User: The target is a bacterial tautomerase family protein: MPLYTAITEEGSISEEMKAEIAKEITRIHNGVMKVPENFVRVVFLSYPRGAGYTGGDRASTGALNCILRSGHAVDEKAEMLKQLWAMFQSLTGIANDQLAISLQEIPSSNAMEMGKIMETVGHE
The starting design is an 86-residue minibinder: ESEEEQFARRYRIFMSALNPEGKKILKEALEKAKKGKLSEKEAKEAYEKIRKINNIPLKGLKNFAEELAKKAPKFKNLDEAIKKLQ

Predicted complex (target, then binder):
């Protein structure tokens, strides 16, 4: 963990660009949170063309969601969100009012990796 | 990262995502832009050529092509910033 899920309209991001965005997500998370790069997982989930809505209207809406273990400082989370926004918005071109980036913290006791329930990250 | 370093990073990323023909077009556009010789029309034309050749309708690249004309002339150390990322 962490796990990033990028949700965007079908055809809006090339496969080559997805690879570059995944590398950037990994760099940013490692740089801010000091988590080893090989623990950062990224999945791209596209929705069918025309299936996105914002405010009730058709839109090429997008999201970048991160599930991570709790225990990171508020300032670190804010810094990471700023860097993720700058990277993801500029590379995808998704309009500012069509993009949301969020962090969802879970207790380490609610995470299992390598067949083991995870130990605490910093203080929880 | 400075605005210049962020611009250099985006350039490298778009370059990495393009096929060889697309890379050549983007590189030529950047060189013109650094000299103040890339119009907005030429930037849009470069994007459209790249899109057709790479079959990639990326709004991010379209926006970046427009930024080439506006921002590249203002950066003093852009070549060094790009080189550091290679």
């Amino acid at each position: 963990m962490p796990l990033y899920t990028a949700i965007t309209e079908e055809g809006s991001i090339s496969e080559e660009m997805k690879a570059e965005i995944a590398k950037e997500i990994t760099r940013i998370h490692n740089g801010v949170m000091k988590v080893p790069e090989n623990f950062v997982r990224v999945v791209f989930l596209s929705y069918p063309r025309g299936a996105g809505y914002t405010g009730g209207d058709r839109a090429s809406t997008g999201a970048l969601n991160c599930i991570l273990r709790s225990g990171h400082a508020v300032d670190e989370k804010a810094e990471m969100l700023k860097q993720l926004w700058a990277m993801f918005q500029s590379l995808t071109g998704i309009a500012n009012d069509q993009l949301a980036i969020s962090l969802q913290e879970i207790p380490s006791s609610n995470a299992m990796e390598m067949g083991k329930i995870m130990e605490t990250v910093g203080h929880e | 990262e400075s605005e210049e370093e962020q611009f250099a990073r985006r350039y490298r990323i778009f370059m990495s995502a393009l096929n060889p023909e697309g890379k050549k077009i983007l590189k030529e556009a950047l060189e013109k832009a650094k000299k103040g010789k890339l119009s907005e029309k030429e930037a849009k034309e470069a994007y459209e050529k790249i899109r057709k050749i790479n079959n990639i309708p990326l709004k991010g690249l379209k926006n970046f092509a427009e930024e080439l004309a506006k921002k590249a002339p203002k950066f003093k150390n852009l070549d060094e910033a790009i080189k550091k990322l290679q």
Where do they meet?

Advisor: The site spans the target's helical residues E16, M17, E20, E24, R27, S90, L91 and T92, and its loop residues S12, I13, S14 and G93. The binder presents mainly its first helix, along with I56 in a loop and K59 in helix 4. All structures and outcomes here are a model's predictions, plausible but never measured.

User: What does R12E/L58E do to the binder?

Advisor: The predicted effect is strongly negative. Binder R12 forms a salt bridge with target E20, while L58 has no lasting contact. The variant cannot be placed reliably, perhaps because E12 turns attraction into repulsion, though L58E may contribute.

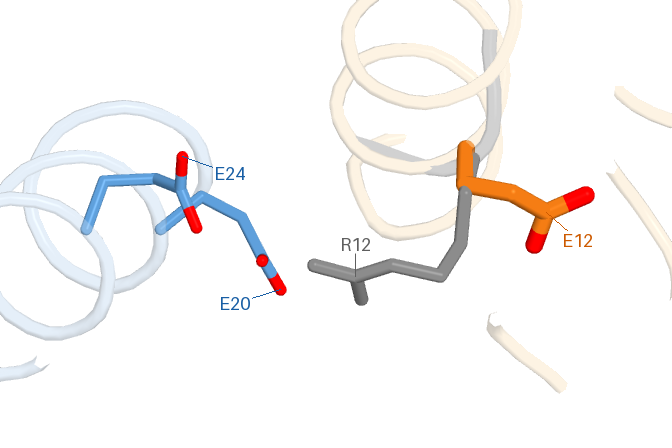
R12E overlaid on the starting pose near target E20 and E24, with the old side chain gray, the new one orange and target residues blue. Here and below, any dashes link polar atoms that lie close in one sampled model; the discussion ignores those that don't recur across predictions.

User: And R12E/F14L?

Advisor: It is predicted to bind far more weakly, again with no dependable pose. Besides reversing the charge, it shrinks binder F14, which rests against target M17 and L91. R12E is the common suspect, but is not isolated.

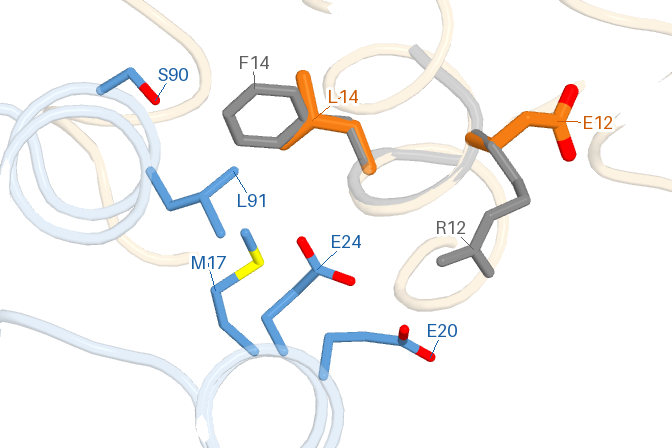
R12E/F14L overlaid on the starting pose near target M17, E20, E24 and L91.

User: What about F14W alone?

Advisor: The predicted effect is neutral, so the starting design remains the running best. Tryptophan keeps the contact with target M17 but loses L91. A larger ring seems tolerated without adding anything.

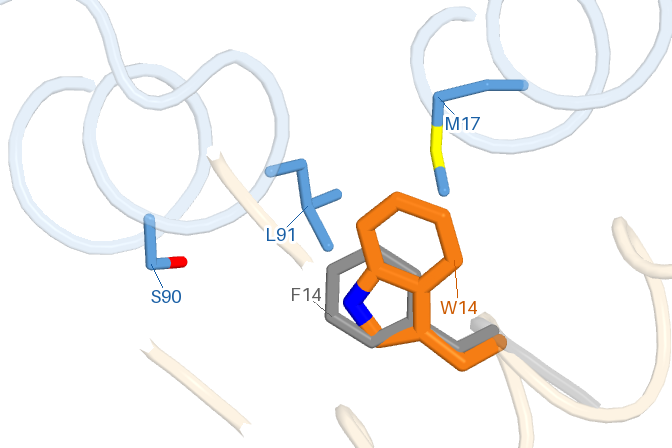
F14W beside target M17, S90 and L91.

User: How does S16K fare?

Advisor: It is predicted to bind more tightly and becomes the running best. Both serine and lysine lie against target E20, and binder A17 loses touch with target M17. Lysine's positive charge plausibly suits the glutamate, although no salt bridge appears.

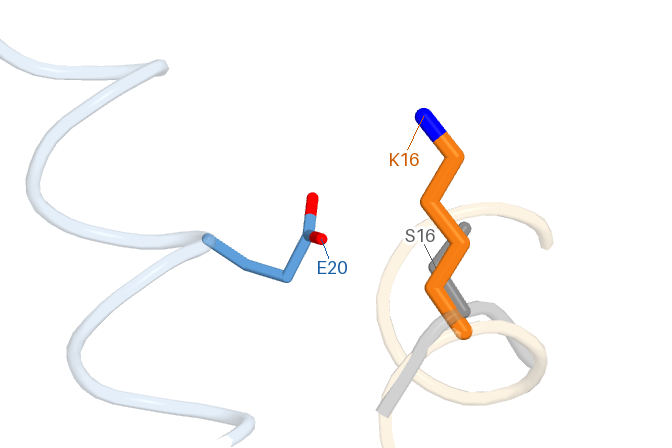
S16K beside target E20.

User: What happens with K16V/P57R/N63D?

Advisor: Predicted binding is much weaker, and no trustworthy pose emerges. The variant removes the lysine by target E20, replaces a loop proline lying along target G11 through S14, and puts an acid where N63 grazes target G93. Any of these could be responsible.

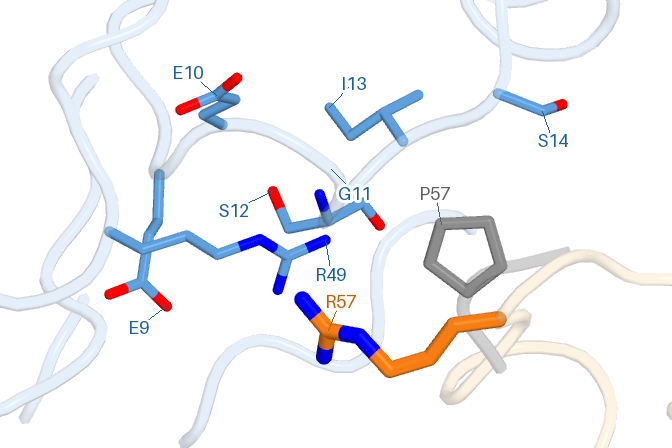
P57R near target G11, S12, I13 and S14.

User: And I53T/A65L?

Advisor: The predicted effect is positive, making this the running best. Neither position, in helices 3 and 4, steadily touches the target before or after. Binder R10 gains contact with target S90, and A17 with target E16 and M17, while P57 leaves target I13 and S14. The substitutions may act indirectly, by adjusting how the helices sit.

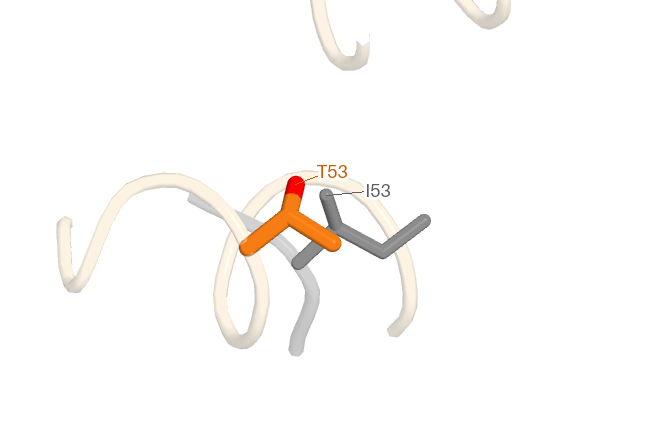
I53T, with no target residue close enough to draw.

User: What does R10A/I56G give?

Advisor: A large negative effect is predicted. Alanine gives up R10's contact with target S90, and glycine only brushes target S14, where I56 fits snugly. Binder P57 regains target I13, but lost packing or a floppier loop may outweigh that.

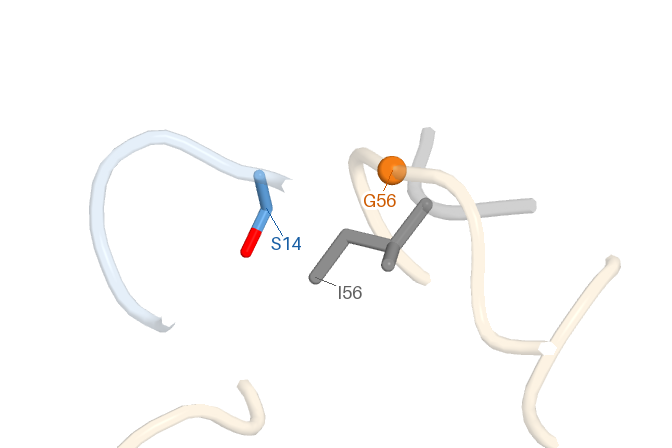
I56G beside target S14.

User: How about L58G/E66D?

Advisor: Predicted binding is about the same, so neither is kept. Binder L58 grazes target M17, whereas glycine grazes target S12 and T92, and position 66 stays out of contact. Binder P57 picks up target M17, perhaps offsetting the loss of I56's contact with target S14 and K59's with target G93.

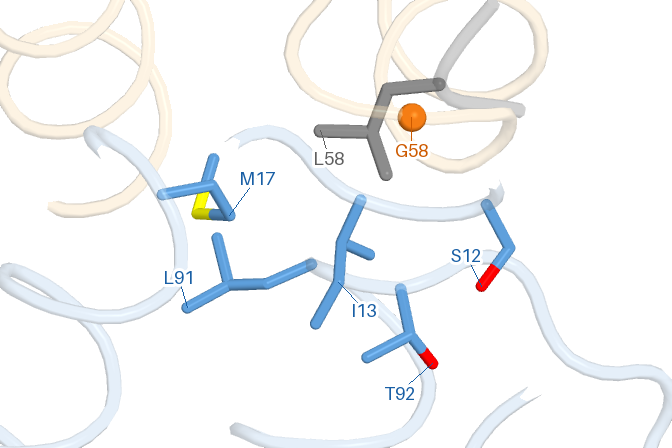
L58G near target S12, M17 and T92.

User: And L58G/F64L?

Advisor: This pair is predicted to bind far more weakly. Glycine makes the same faint contacts, and binder I56 again leaves target S14. Since L58G is tolerated alongside E66D, suspicion falls on F64L. Neither residue at 64 steadily touches the target, so phenylalanine may support the binder's own fold.

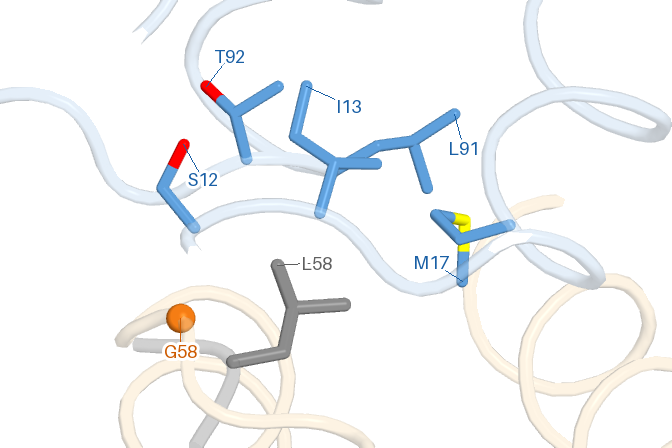
L58G near target S12, I13, M17, L91 and T92.

User: What does R9W do?

Advisor: Its predicted effect is negative. Binder R9 lies against target R27 despite their like charges. Tryptophan instead hydrogen-bonds to target E24 and leans on E24, M87 and L91, while binder I13 loses target M17. The bulky ring may be unsettling the helix's fit, even as it adds contacts.

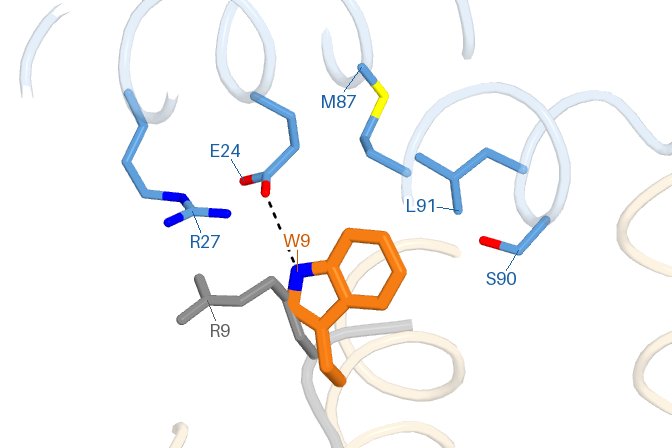
R9W among target E24, R27, M87 and L91.

User: What about I56D/L58G?

Advisor: Tighter binding is predicted, and this becomes the running best. Aspartate only skims target I13 and S14, in place of isoleucine's firmer contact with S14, and G58 skims target S12. Binder N55 gains a hydrogen bond to target E16. The loop may settle better, but neither substitution can be credited alone.

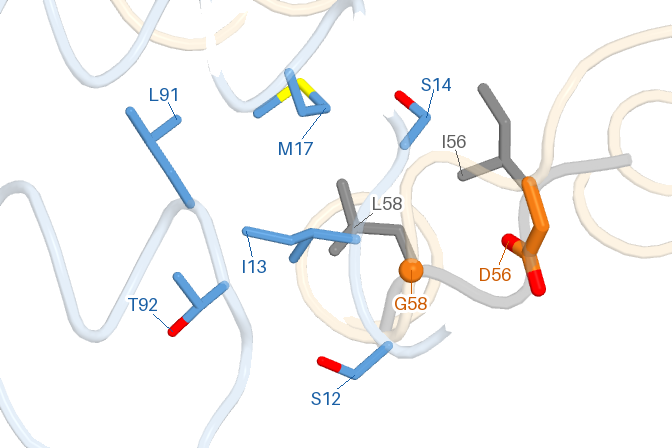
I56D/L58G near target S12, I13, S14 and M17.

User: And I13S/D56S/K59H?

Advisor: It is predicted to bind more weakly. Binder I13 touches target E20, E24 and L91, and serine keeps only L91. S56 adds hydrogen bonds to the backbone of target G11 and S14, H59 stays against target G93, and binder N55 loses its bond to target E16. Losing isoleucine's broad packing is a plausible cause.

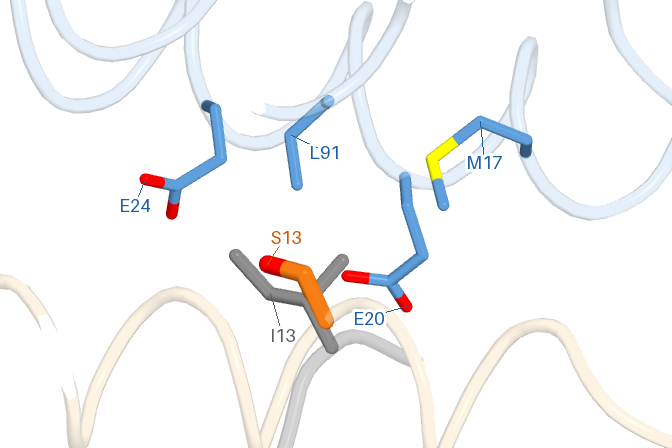
I13S beside target M17, E20, E24 and L91.

User: How does F14I/A17L turn out?

Advisor: The predicted effect is negative and large. Isoleucine retains target L91 but loses M17, while leucine adds target E20 to alanine's contacts with E16 and M17. Binder E1 gains a salt bridge with target R27, and R10 gains contacts with target S90 and L91, but N55's hydrogen bond disappears. Losing the ring or crowding position 17 could spoil the fit.

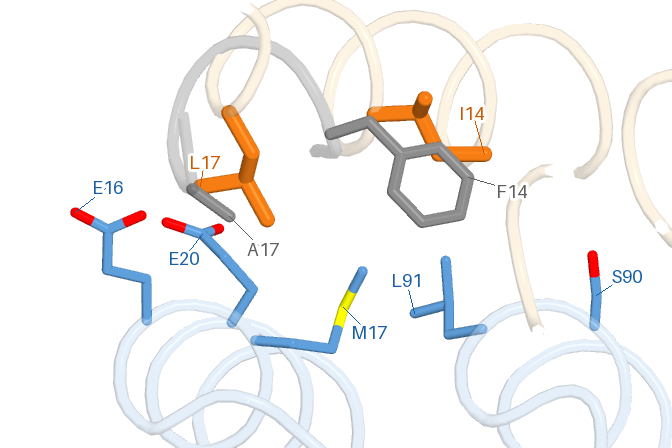
F14I/A17L near target E16, M17, E20 and L91.

User: And F14P/K16M?

Advisor: Much weaker binding is predicted, with no reliable pose. Proline removes the ring against target M17 and L91 and probably distorts helix 1, while methionine removes the positive charge beside target E20.

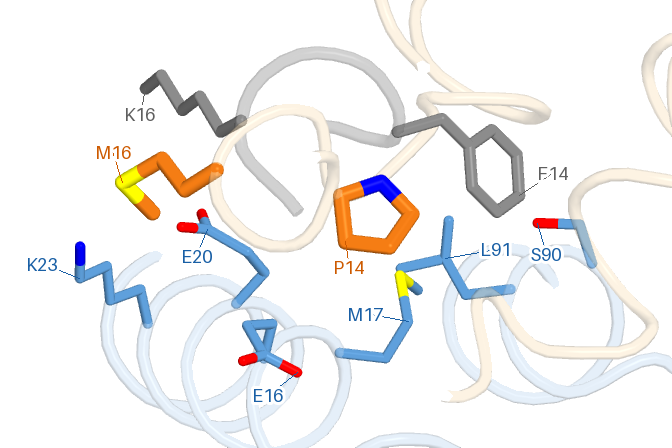
F14P/K16M overlaid on the running best's pose near target M17, E20 and L91.

User: What does R51K/N55S/K62E do?

Advisor: The predicted effect is positive, and it takes over as the running best. Positions 51 and 62 have no lasting target contact either way. Serine drops N55's hydrogen bond to target E16, but binder P57 gains a backbone-to-backbone bond with target S14. Better seating of the loop could explain the gain.

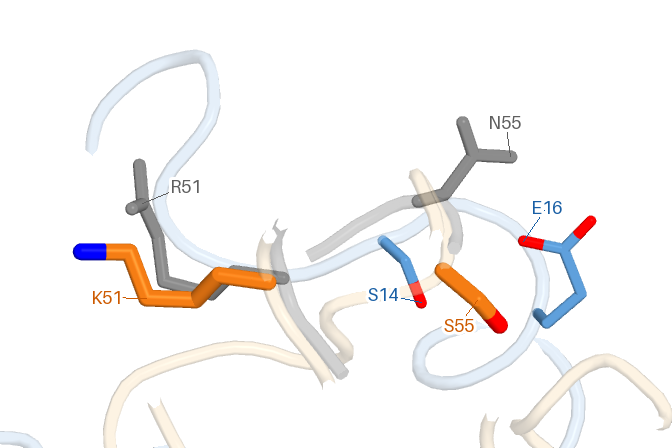
R51K/N55S, with target S14 and E16.

User: How about E66D/L85A?

Advisor: Essentially no change is predicted, so it is not adopted. These positions, in helices 4 and 5, stay clear of the target. Binder R10 leaves target S90 and K59 leaves target G93, at no evident cost.

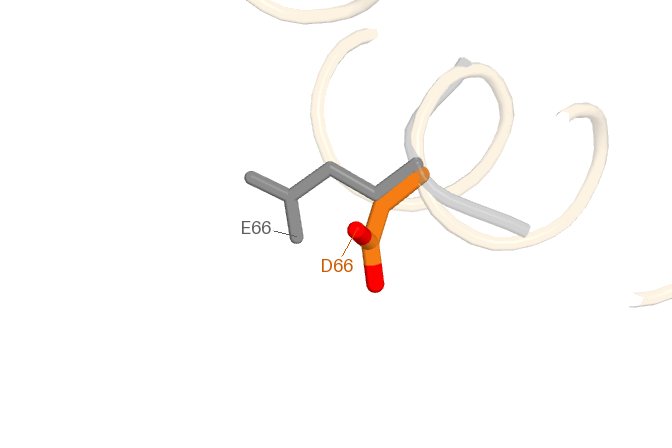
E66D, with no target residue within drawing range.

User: And L68M/L85A?

Advisor: Its predicted effect is neutral too, and the running best stands. Neither position holds a target contact before or after. Binder R10 again loses target S90, suggesting that this contact is dispensable.

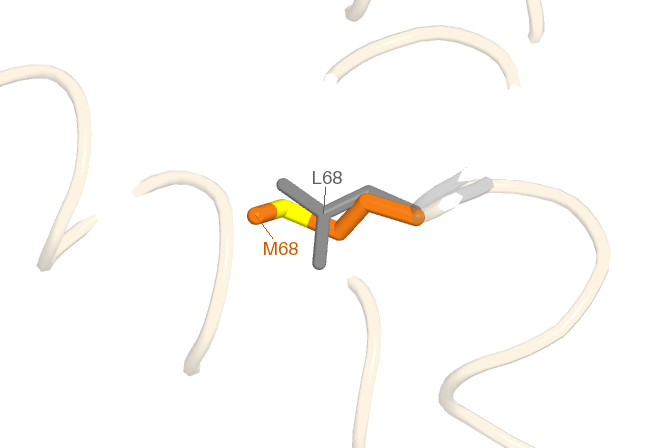
L68M, with no target residue near enough to show.

User: Which design is best overall?

Advisor: The one carrying S16K/R51K/I53T/N55S/I56D/L58G/K62E/A65L is predicted to bind far more tightly than the start, with a confidently modelled interface. Its sequence is: ESEEEQFARRYRIFMKALNPEGKKILKEALEKAKKGKLSEKEAKEAYEKIKKTNSDPGKGLENFLEELAKKAPKFKNLDEAIKKLQ

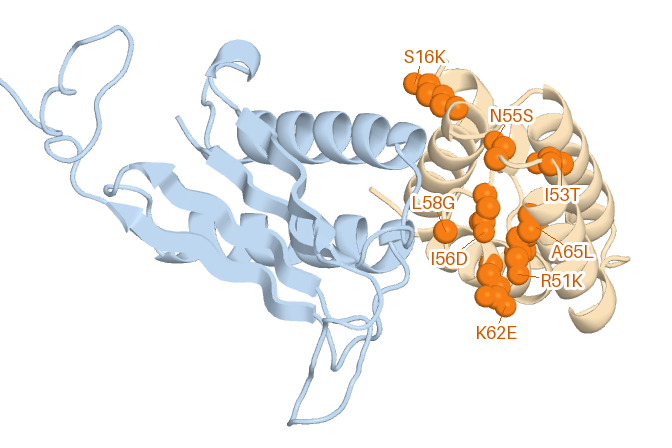
The final complex, with the target pale blue, the binder pale orange and side chains that differ from the start as orange spheres.

User: So what does this target want from a binder?

Advisor: The predictions favor a helix with hydrophobic side chains over target M17 and L91: isoleucine at binder position 13, an aromatic ring at 14 and, tentatively, a small residue at 17. Beside target E20, they prefer lysine to serine at binder position 16, and at position 9 they prefer arginine to tryptophan despite nearby target R27.

The other foothold uses backbone hydrogen bonds, from binder P57 to target S14 and from binder G60 to target T92. Aspartate at 56 with glycine at 58 appears to suit the binder's loop.

The predictions argue against glutamate at binder position 12, serine at 13, nonaromatic residues at 14 and leucine at 64, though each appears only alongside other substitutions. They favor keeping the helix and loop well seated over simply adding contacts.